# Side-chain swaps in a minibinder against a GNAT acetyltransferase

The target, a GNAT family N-acetyltransferase from Bacteroidota: MNNINTTDLTWHIKAFDELSALELYKIMVARQEVFIIEQDVKYQDADNTDQKAFHIWAENSEGQLLAYCRIFPEGVKYNETSIGRVLTTSLGRRKGIGRQLVSYAIEAIENIYKTSRIRISAQDYLLKFYSEYGFSDTGKKYLEDNLPHTEMVRQ

The starting binder, 93 residues long: DDLEEERNGDSPSDNLLDELSLKDLEENLKELKEMIAELKKFLKDNKGNGAKAAAIARAKRRKRRLKKLLKRTKKVMKAKRKEQRAAAYAALQ

Folding the sequences together gives this model.
């Protein structure tokens, strides 16, 4: 692991209405690059639920976004809380930052929403990854964008 | 192959693949190759079968998507192996 990244990172957690225009723009640029351009998939990424989310991201000392996700309270995506739009940018990859992001998201849910119950839609190729964070396979499986997915829950 | 297409919420991106260990990436690669091989066999066995036109179309789309993921997985594995070699060399300096 590259120690320079852990000492140079700034983490942010903000509700939608706390985001500056520039912060929102940076987030949407990163989501477009990762989820649409890199994946080469038609996807309505800006789905009008961002207004209900807390947004979590890491920046380096130059203000470049390295990792991002959004978290939702109970009742928005599922009965439980949820995490979504989990990404690392090319600058943030393979440096342990994506793992830090998931840990921070779980902690933020516990602190902000006062529960440990989280449901996610996980690509099957990431089930082992999320299992390391206490998520369990619920058996609800489906395709999204022609990739196998499983709903997972953390108690 | 009979899973329904659903749009049930946020899907983590392929970019978290970079956070997986080489061991997990190797296991994923094996599974991807097996799934692609099954889709190729299905498509070969049903070539020109109009009664299965919808299933054939779905299998083609799924195969294309899985091949993209396979290519990405290999790229991540190559990058991680290169970084491991570079780290080992730097430790000798």
């Amino acid at each position: 692991m590259n120690n320079i990244n852990t000492t140079d990172l700034t983490w942010h957690i903000k509700a939608f209405d706390e985001l500056s225009a520039l912060e929102l723009y940076k987030i949407m640029v990163a989501r477009q690059e990762v989820f649409i351009i890199e994946q080469d998939v038609k996807y309505q990424d800006a789905d009008n639920t961002d207004q209900k989310a807390f947004h979590i991201w890491a920046e380096n000392s130059e203000g470049q976004l390295l990792a991002y996700c959004r978290i939702f309270p109970e009742g928005v995506k599922y009965n439980e809380t949820s995490i979504g739009r989990v990404l690392t940018t090319s600058l943030g990859r393979r440096k342990g930052i994506g793992r830090q992001l998931v840990s921070y998201a779980i902690e933020a849910i516990e602190n902000i929403y006062k529960t440990s119950r989280i449901r996610i839609s996980a690509q099957d190729y990431l089930l082992k990854f999320y299992s390391e964070y206490g998520f369990s396979d619920t058996g609800k499986k489906y395709l999204e964008d022609n990739l196998p997915h499983t709903e997972m829950v953390r108690q | 192959d009979d899973l329904e297409e659903e749009r049930n919420g946020d899907s983590p991106s392929d970019n978290l693949l970079d956070e997986l260990s080489l061991k997990d990436l190797e296991e994923n690669l094996k599974e991807l190759k097996e799934m692609i091989a099954e889709l190729k066999k299905f498509l070969k066995d049903n070539k020109g079968n109009g009664a299965k036109a919808a299933a054939i179309a779905r299998a083609k789309r799924r195969k294309r998507r899985l091949k993209k993921l396979l290519k990405r997985t290999k790229k991540v594995m190559k990058a991680k192996r290169k970084e491991q070699r570079a780290a080992a060399y730097a430790a000798l300096q």

The binder's N-terminal loop runs along the target's Lys141 to Asp145, then passes Arg70, Arg85 and Val86. Its first helix meets the target's Arg93, Arg94, Leu126 and Phe129, and its other helices flank Tyr125. All structures and binding outcomes here are computed, not measured. Each variant is built on and compared with the incumbent, the best design so far.

1. The way I see it, P12T is a non-event for predicted binding. The binder's loop residue 12 keeps its backbone hydrogen bond to the target's Gln123 and its contact with Tyr130, while trading Ala122 for Val86. Threonine, similar in size, seems an even exchange here. The starting design remains the incumbent.

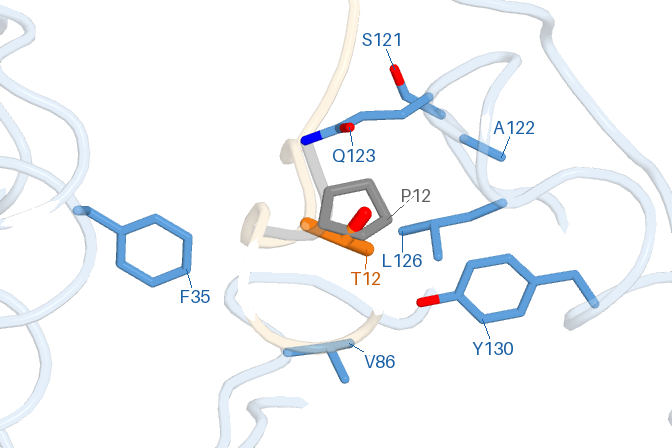
P12T near the target's Val86, Ala122, Gln123 and Tyr130, with the old side chain gray, the new one orange and target residues blue. Throughout, dashed lines are the polar contacts of just the one model drawn; some don't hold up in repeat predictions, and the text doesn't count them.

2. Swapped into the incumbent, L20V does not appreciably alter modelled binding. The binder's Leu20, in the loop after the first helix, rests on the target's Leu126 and Phe129; the shorter valine touches Tyr125 instead. One hydrophobic contact may substitute for another. Leu20 stays.

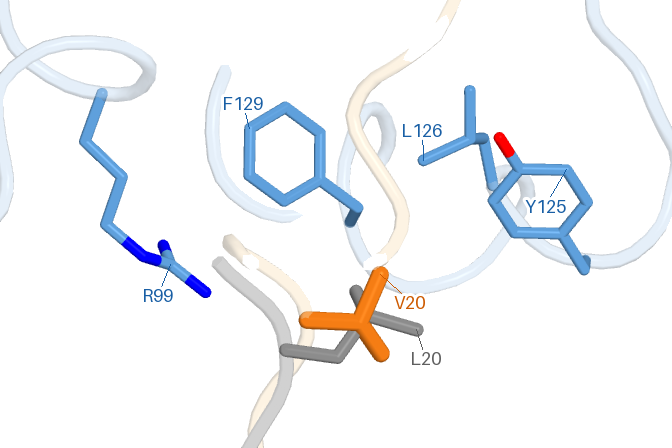
L20V with the target's Tyr125, Leu126 and Phe129.

3. The E6R/P12T variant is predicted to bind the target better. The binder's Arg6 keeps the glutamate's contacts with the target's Tyr142 and Leu143 and adds a salt bridge to Glu151, despite lying near the positive Lys140. Thr12 now hydrogen-bonds to the target's Tyr130 and nestles against Val86 and Leu126. Since P12T alone was neutral, the gain probably comes from replacing the acid at position 6, or from the two swaps together. This variant becomes the incumbent.

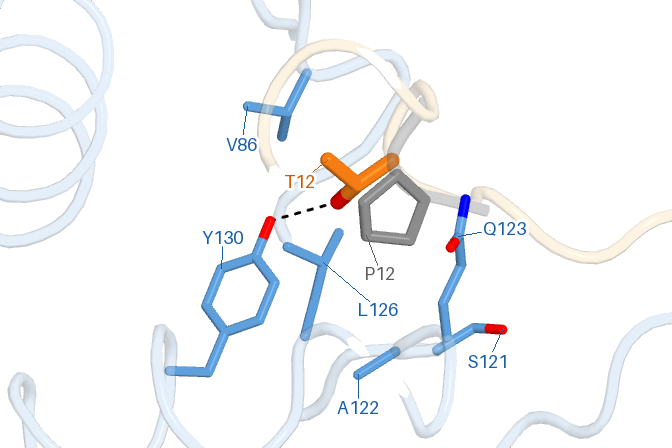
P12T with the target's Val86, Gln123, Leu126 and Tyr130.

4. As I read the model, L20M/R65F is a loss for binding. The binder's Met20 touches the target's Phe129, as leucine does. In the third helix, Arg65 lies along the target's Asn146 and Leu147, whereas the rigid phenylalanine reaches only Asn146. The binder's Thr12 and Asp14 also lose hydrogen bonds to the target's Tyr130 and Gln123. Neither swap can be blamed individually, and both are dropped.

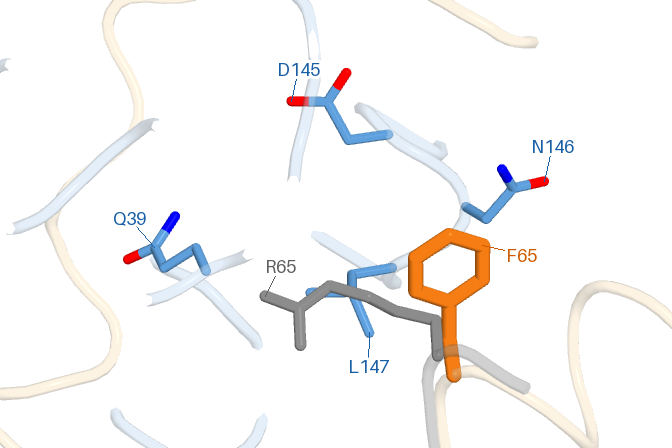
R65F with the target's Asp145, Asn146 and Leu147.

5. Introduced into the incumbent, R61Y/R72H severely impairs predicted binding. In the binder's third helix, Tyr61 settles against the target's Asn146, which arginine only grazes. His72 escapes an apparent repulsion from the target's Arg93 but finds no lasting partner. The binder's Thr12 again loses its bond to the target's Tyr130, yet these contacts hardly explain so large a drop. Both arginines stay.

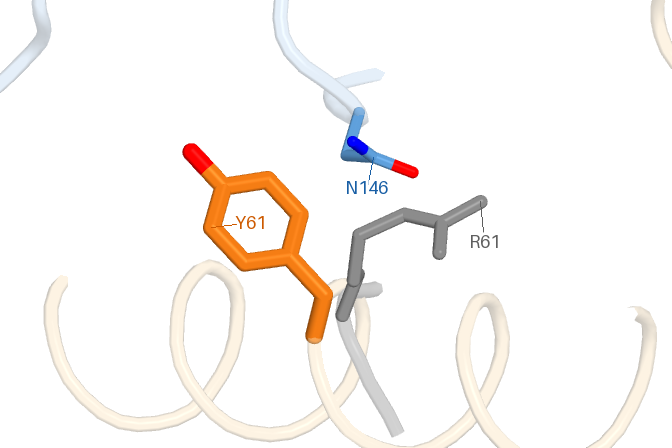
R61Y beside the target's Asn146.

6. The S13L variant is expected to bind about as well as the incumbent. The binder's Ser13 hydrogen-bonds to the backbone of the target's Val86. Leucine gives up that bonding and lies against the target's Phe35, Tyr43, Asp45 and Arg85 in a shifted pose. The added packing may offset the lost polar contacts. Ser13 is retained.

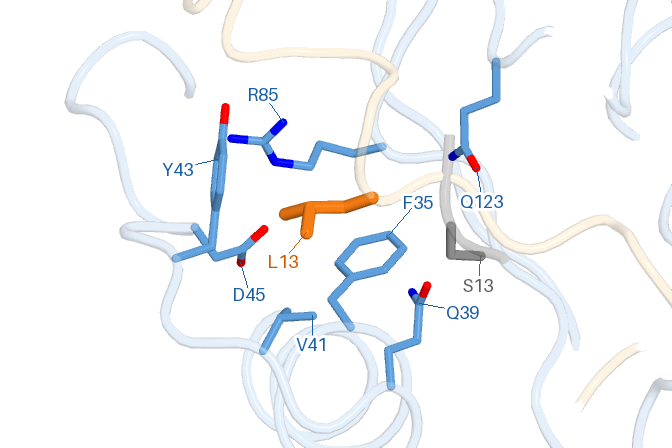
S13L with the target's Phe35, Tyr43, Asp45 and Arg85, the old binder laid onto the new pose.

7. To my eye, D14V is a loss for computed binding. In the binder's first helix, Asp14 hydrogen-bonds to the target's Gln123 and, through its backbone, to Gln39. Valine touches both glutamines but bonds to neither. These amides probably prefer a polar partner, and valine is also poorly suited to the start of a helix. Asp14 stays.

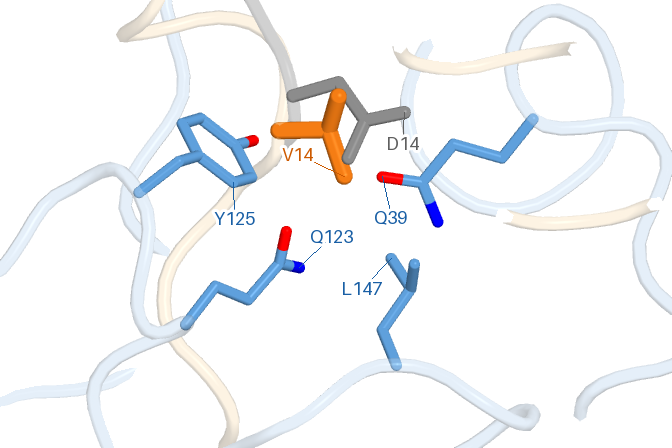
D14V with the target's Gln39 and Gln123.

8. Placed in the incumbent, E19L/R62S weakens modelled binding. The binder's Leu19 keeps the glutamate's contacts with the target's Gly98, Arg99 and Phe129 but leaves Gly96. Ser62 gains a hydrogen bond to the backbone of the target's Asn146, which arginine merely brushes. The target's glycine-rich turn may prefer an acid, which can accept hydrogen bonds from backbone amides, but the paired swaps leave the cause open. Neither is kept.

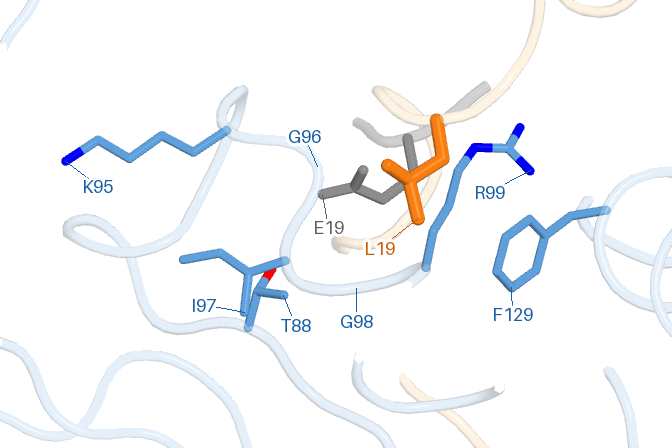
E19L with the target's Gly96, Gly98, Arg99 and Phe129.

9. The V76I variant binds about as well in the prediction. Neither side chain at this position in the binder's third helix makes sustained contact with the target, so the extra carbon presumably has nothing to engage. Val76 stays.

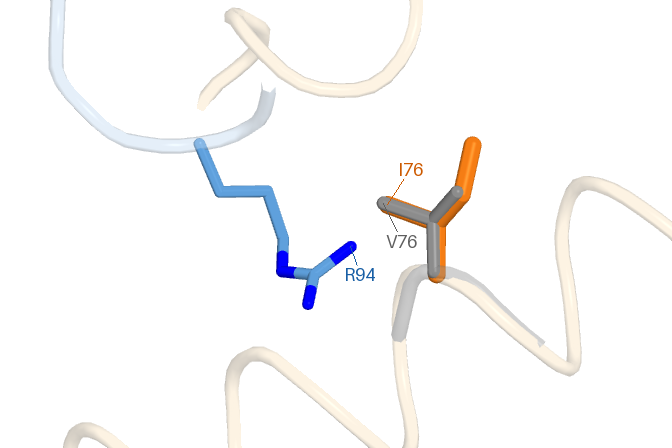
V76I with the target's Arg94.

10. The way I see it, S11K makes no real difference to predicted binding. The binder's Lys11 preserves the serine's backbone pairing with the target's Arg85, and adds backbone bonding to Val86, packing against Phe35 and Tyr43, and a salt bridge to Asp145. Losses elsewhere, including the bond from the binder's Glu5 to that same aspartate, may cancel these gains. Ser11 is retained.

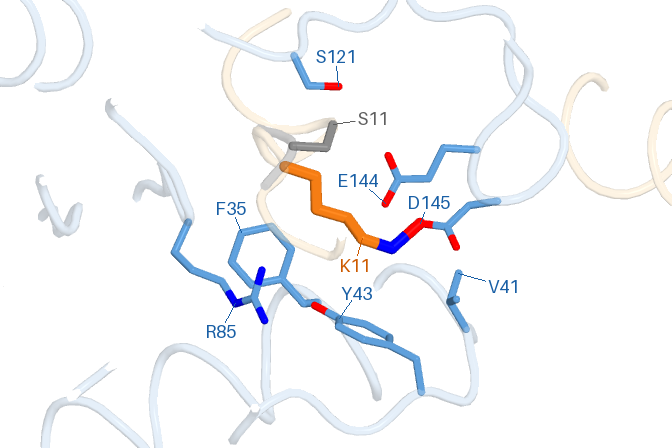
S11K with the target's Phe35, Tyr43, Arg85 and Asp145.

11. Swapped into the incumbent, R6K leaves computed binding essentially unchanged. The binder's Lys6 still lies on the target's Tyr142 but lacks the salt bridge to Glu151 and the backbone bond to Leu143. That bridge thus looks dispensable; having a base rather than an acid here may matter more. Arg6 stays.

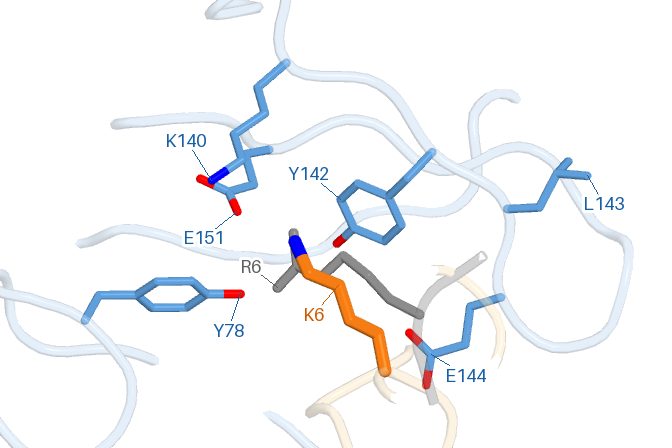
R6K with the target's Tyr142, Leu143 and Glu151.

12. The N8Q variant is modelled to bind about as well. Asn8, in the binder's N-terminal loop, only skims the target's Lys77 and Glu144, and the longer glutamine adds just a faint touch on Tyr78. Neither amide seems to contribute much, and the incumbent stands.

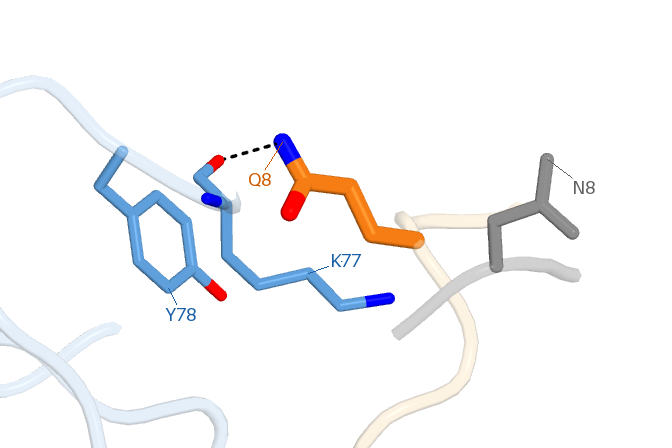
N8Q with the target's Lys77 and Tyr78.

13. As I read the prediction, N15S is a gain for binding. Like asparagine, Ser15 in the binder's first helix hydrogen-bonds to the side chain and backbone of the target's Thr88 and sits against Arg93, so its own contacts do not explain the gain. The smaller residue may let the binder settle differently: its Glu19 gains a bond to the backbone of the target's Arg94, and its Arg72 a salt bridge to Glu38. This variant becomes the incumbent.

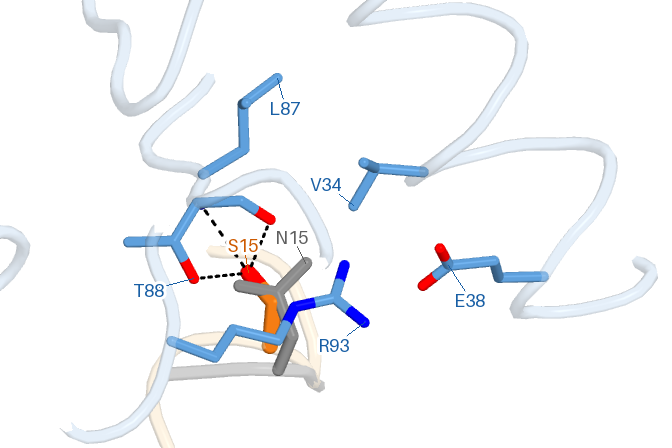
N15S with the target's Glu38, Thr88 and Arg93.

14. Introduced into the new incumbent, D10K/L17E impairs predicted binding. The binder's Asp10 forms salt bridges with the target's Arg70 and Arg85; lysine loses both and moves to Tyr43 and Glu144. The binder's Leu17 covers the target's Tyr125 and Leu126, while glutamate makes only glancing contact nearby. Reversing a charge beside two arginines and placing one on a hydrophobic patch could each be costly. Both swaps are discarded.

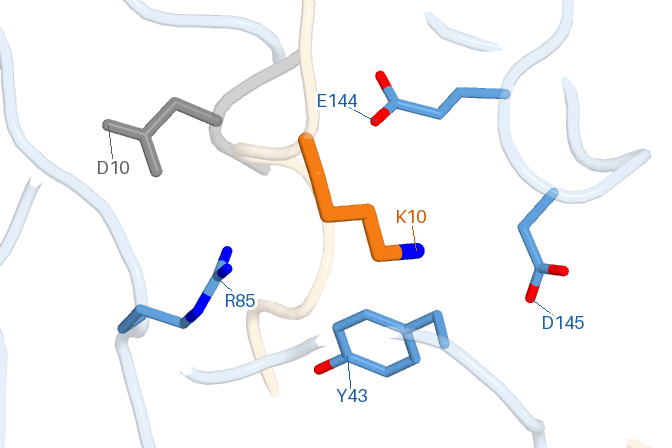
D10K with the target's Tyr43, Arg85 and Glu144, the old binder laid onto the new pose.

15. The N28S variant is expected to bind the target worse. From the binder's second helix, Asn28 lies against the target's Tyr125 and hydrogen-bonds to its backbone. Serine loses the bond and nearly all the contact, probably because it is too short. Asn28 stays.

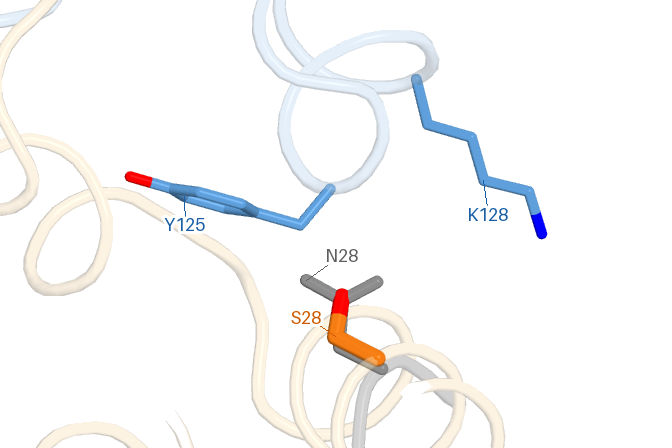
N28S with the target's Tyr125 and Lys128.

The best design overall carries E6R/P12T/N15S. Its interface is confidently modelled, and it is predicted to bind better than the starting design: DDLEERRNGDSTSDSLLDELSLKDLEENLKELKEMIAELKKFLKDNKGNGAKAAAIARAKRRKRRLKKLLKRTKKVMKAKRKEQRAAAYAALQ

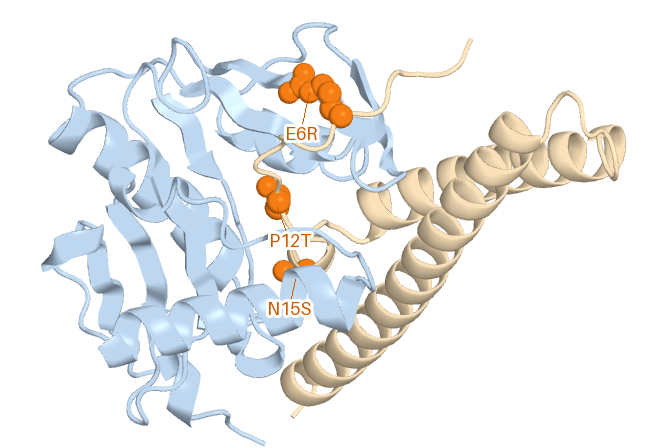
The final complex, with the target pale blue, the binder pale orange and side chains that differ from the start as orange spheres.

For this target, the predictions favor a binder loop that pairs with the backbones of the target's Leu143, Arg85 and Val86, with arginine or lysine at binder position 6, here accompanied by Thr12. Single swaps give the clearest support for three polar residues: Asp14 facing the target's Gln123, a small Ser15 against Thr88, and Asn28 reaching Tyr125.

The modelled contacts also favor an acid at binder position 10, between the target's Arg70 and Arg85, and hydrophobic side chains at 16, 17 and 20 over the patch formed by the target's Tyr125, Leu126 and Phe129. Position 16 goes untested, and the evidence for 10 and 17 comes from a paired swap, as does the case for keeping the binder's Glu19 and third-helix arginines.

The predictions argue against valine at binder position 14, shortening the side chain at 28, and above all combining R61Y with R72H. The swaps tried at 8, 11, 13 and 76 make little predicted difference, even when they add contacts.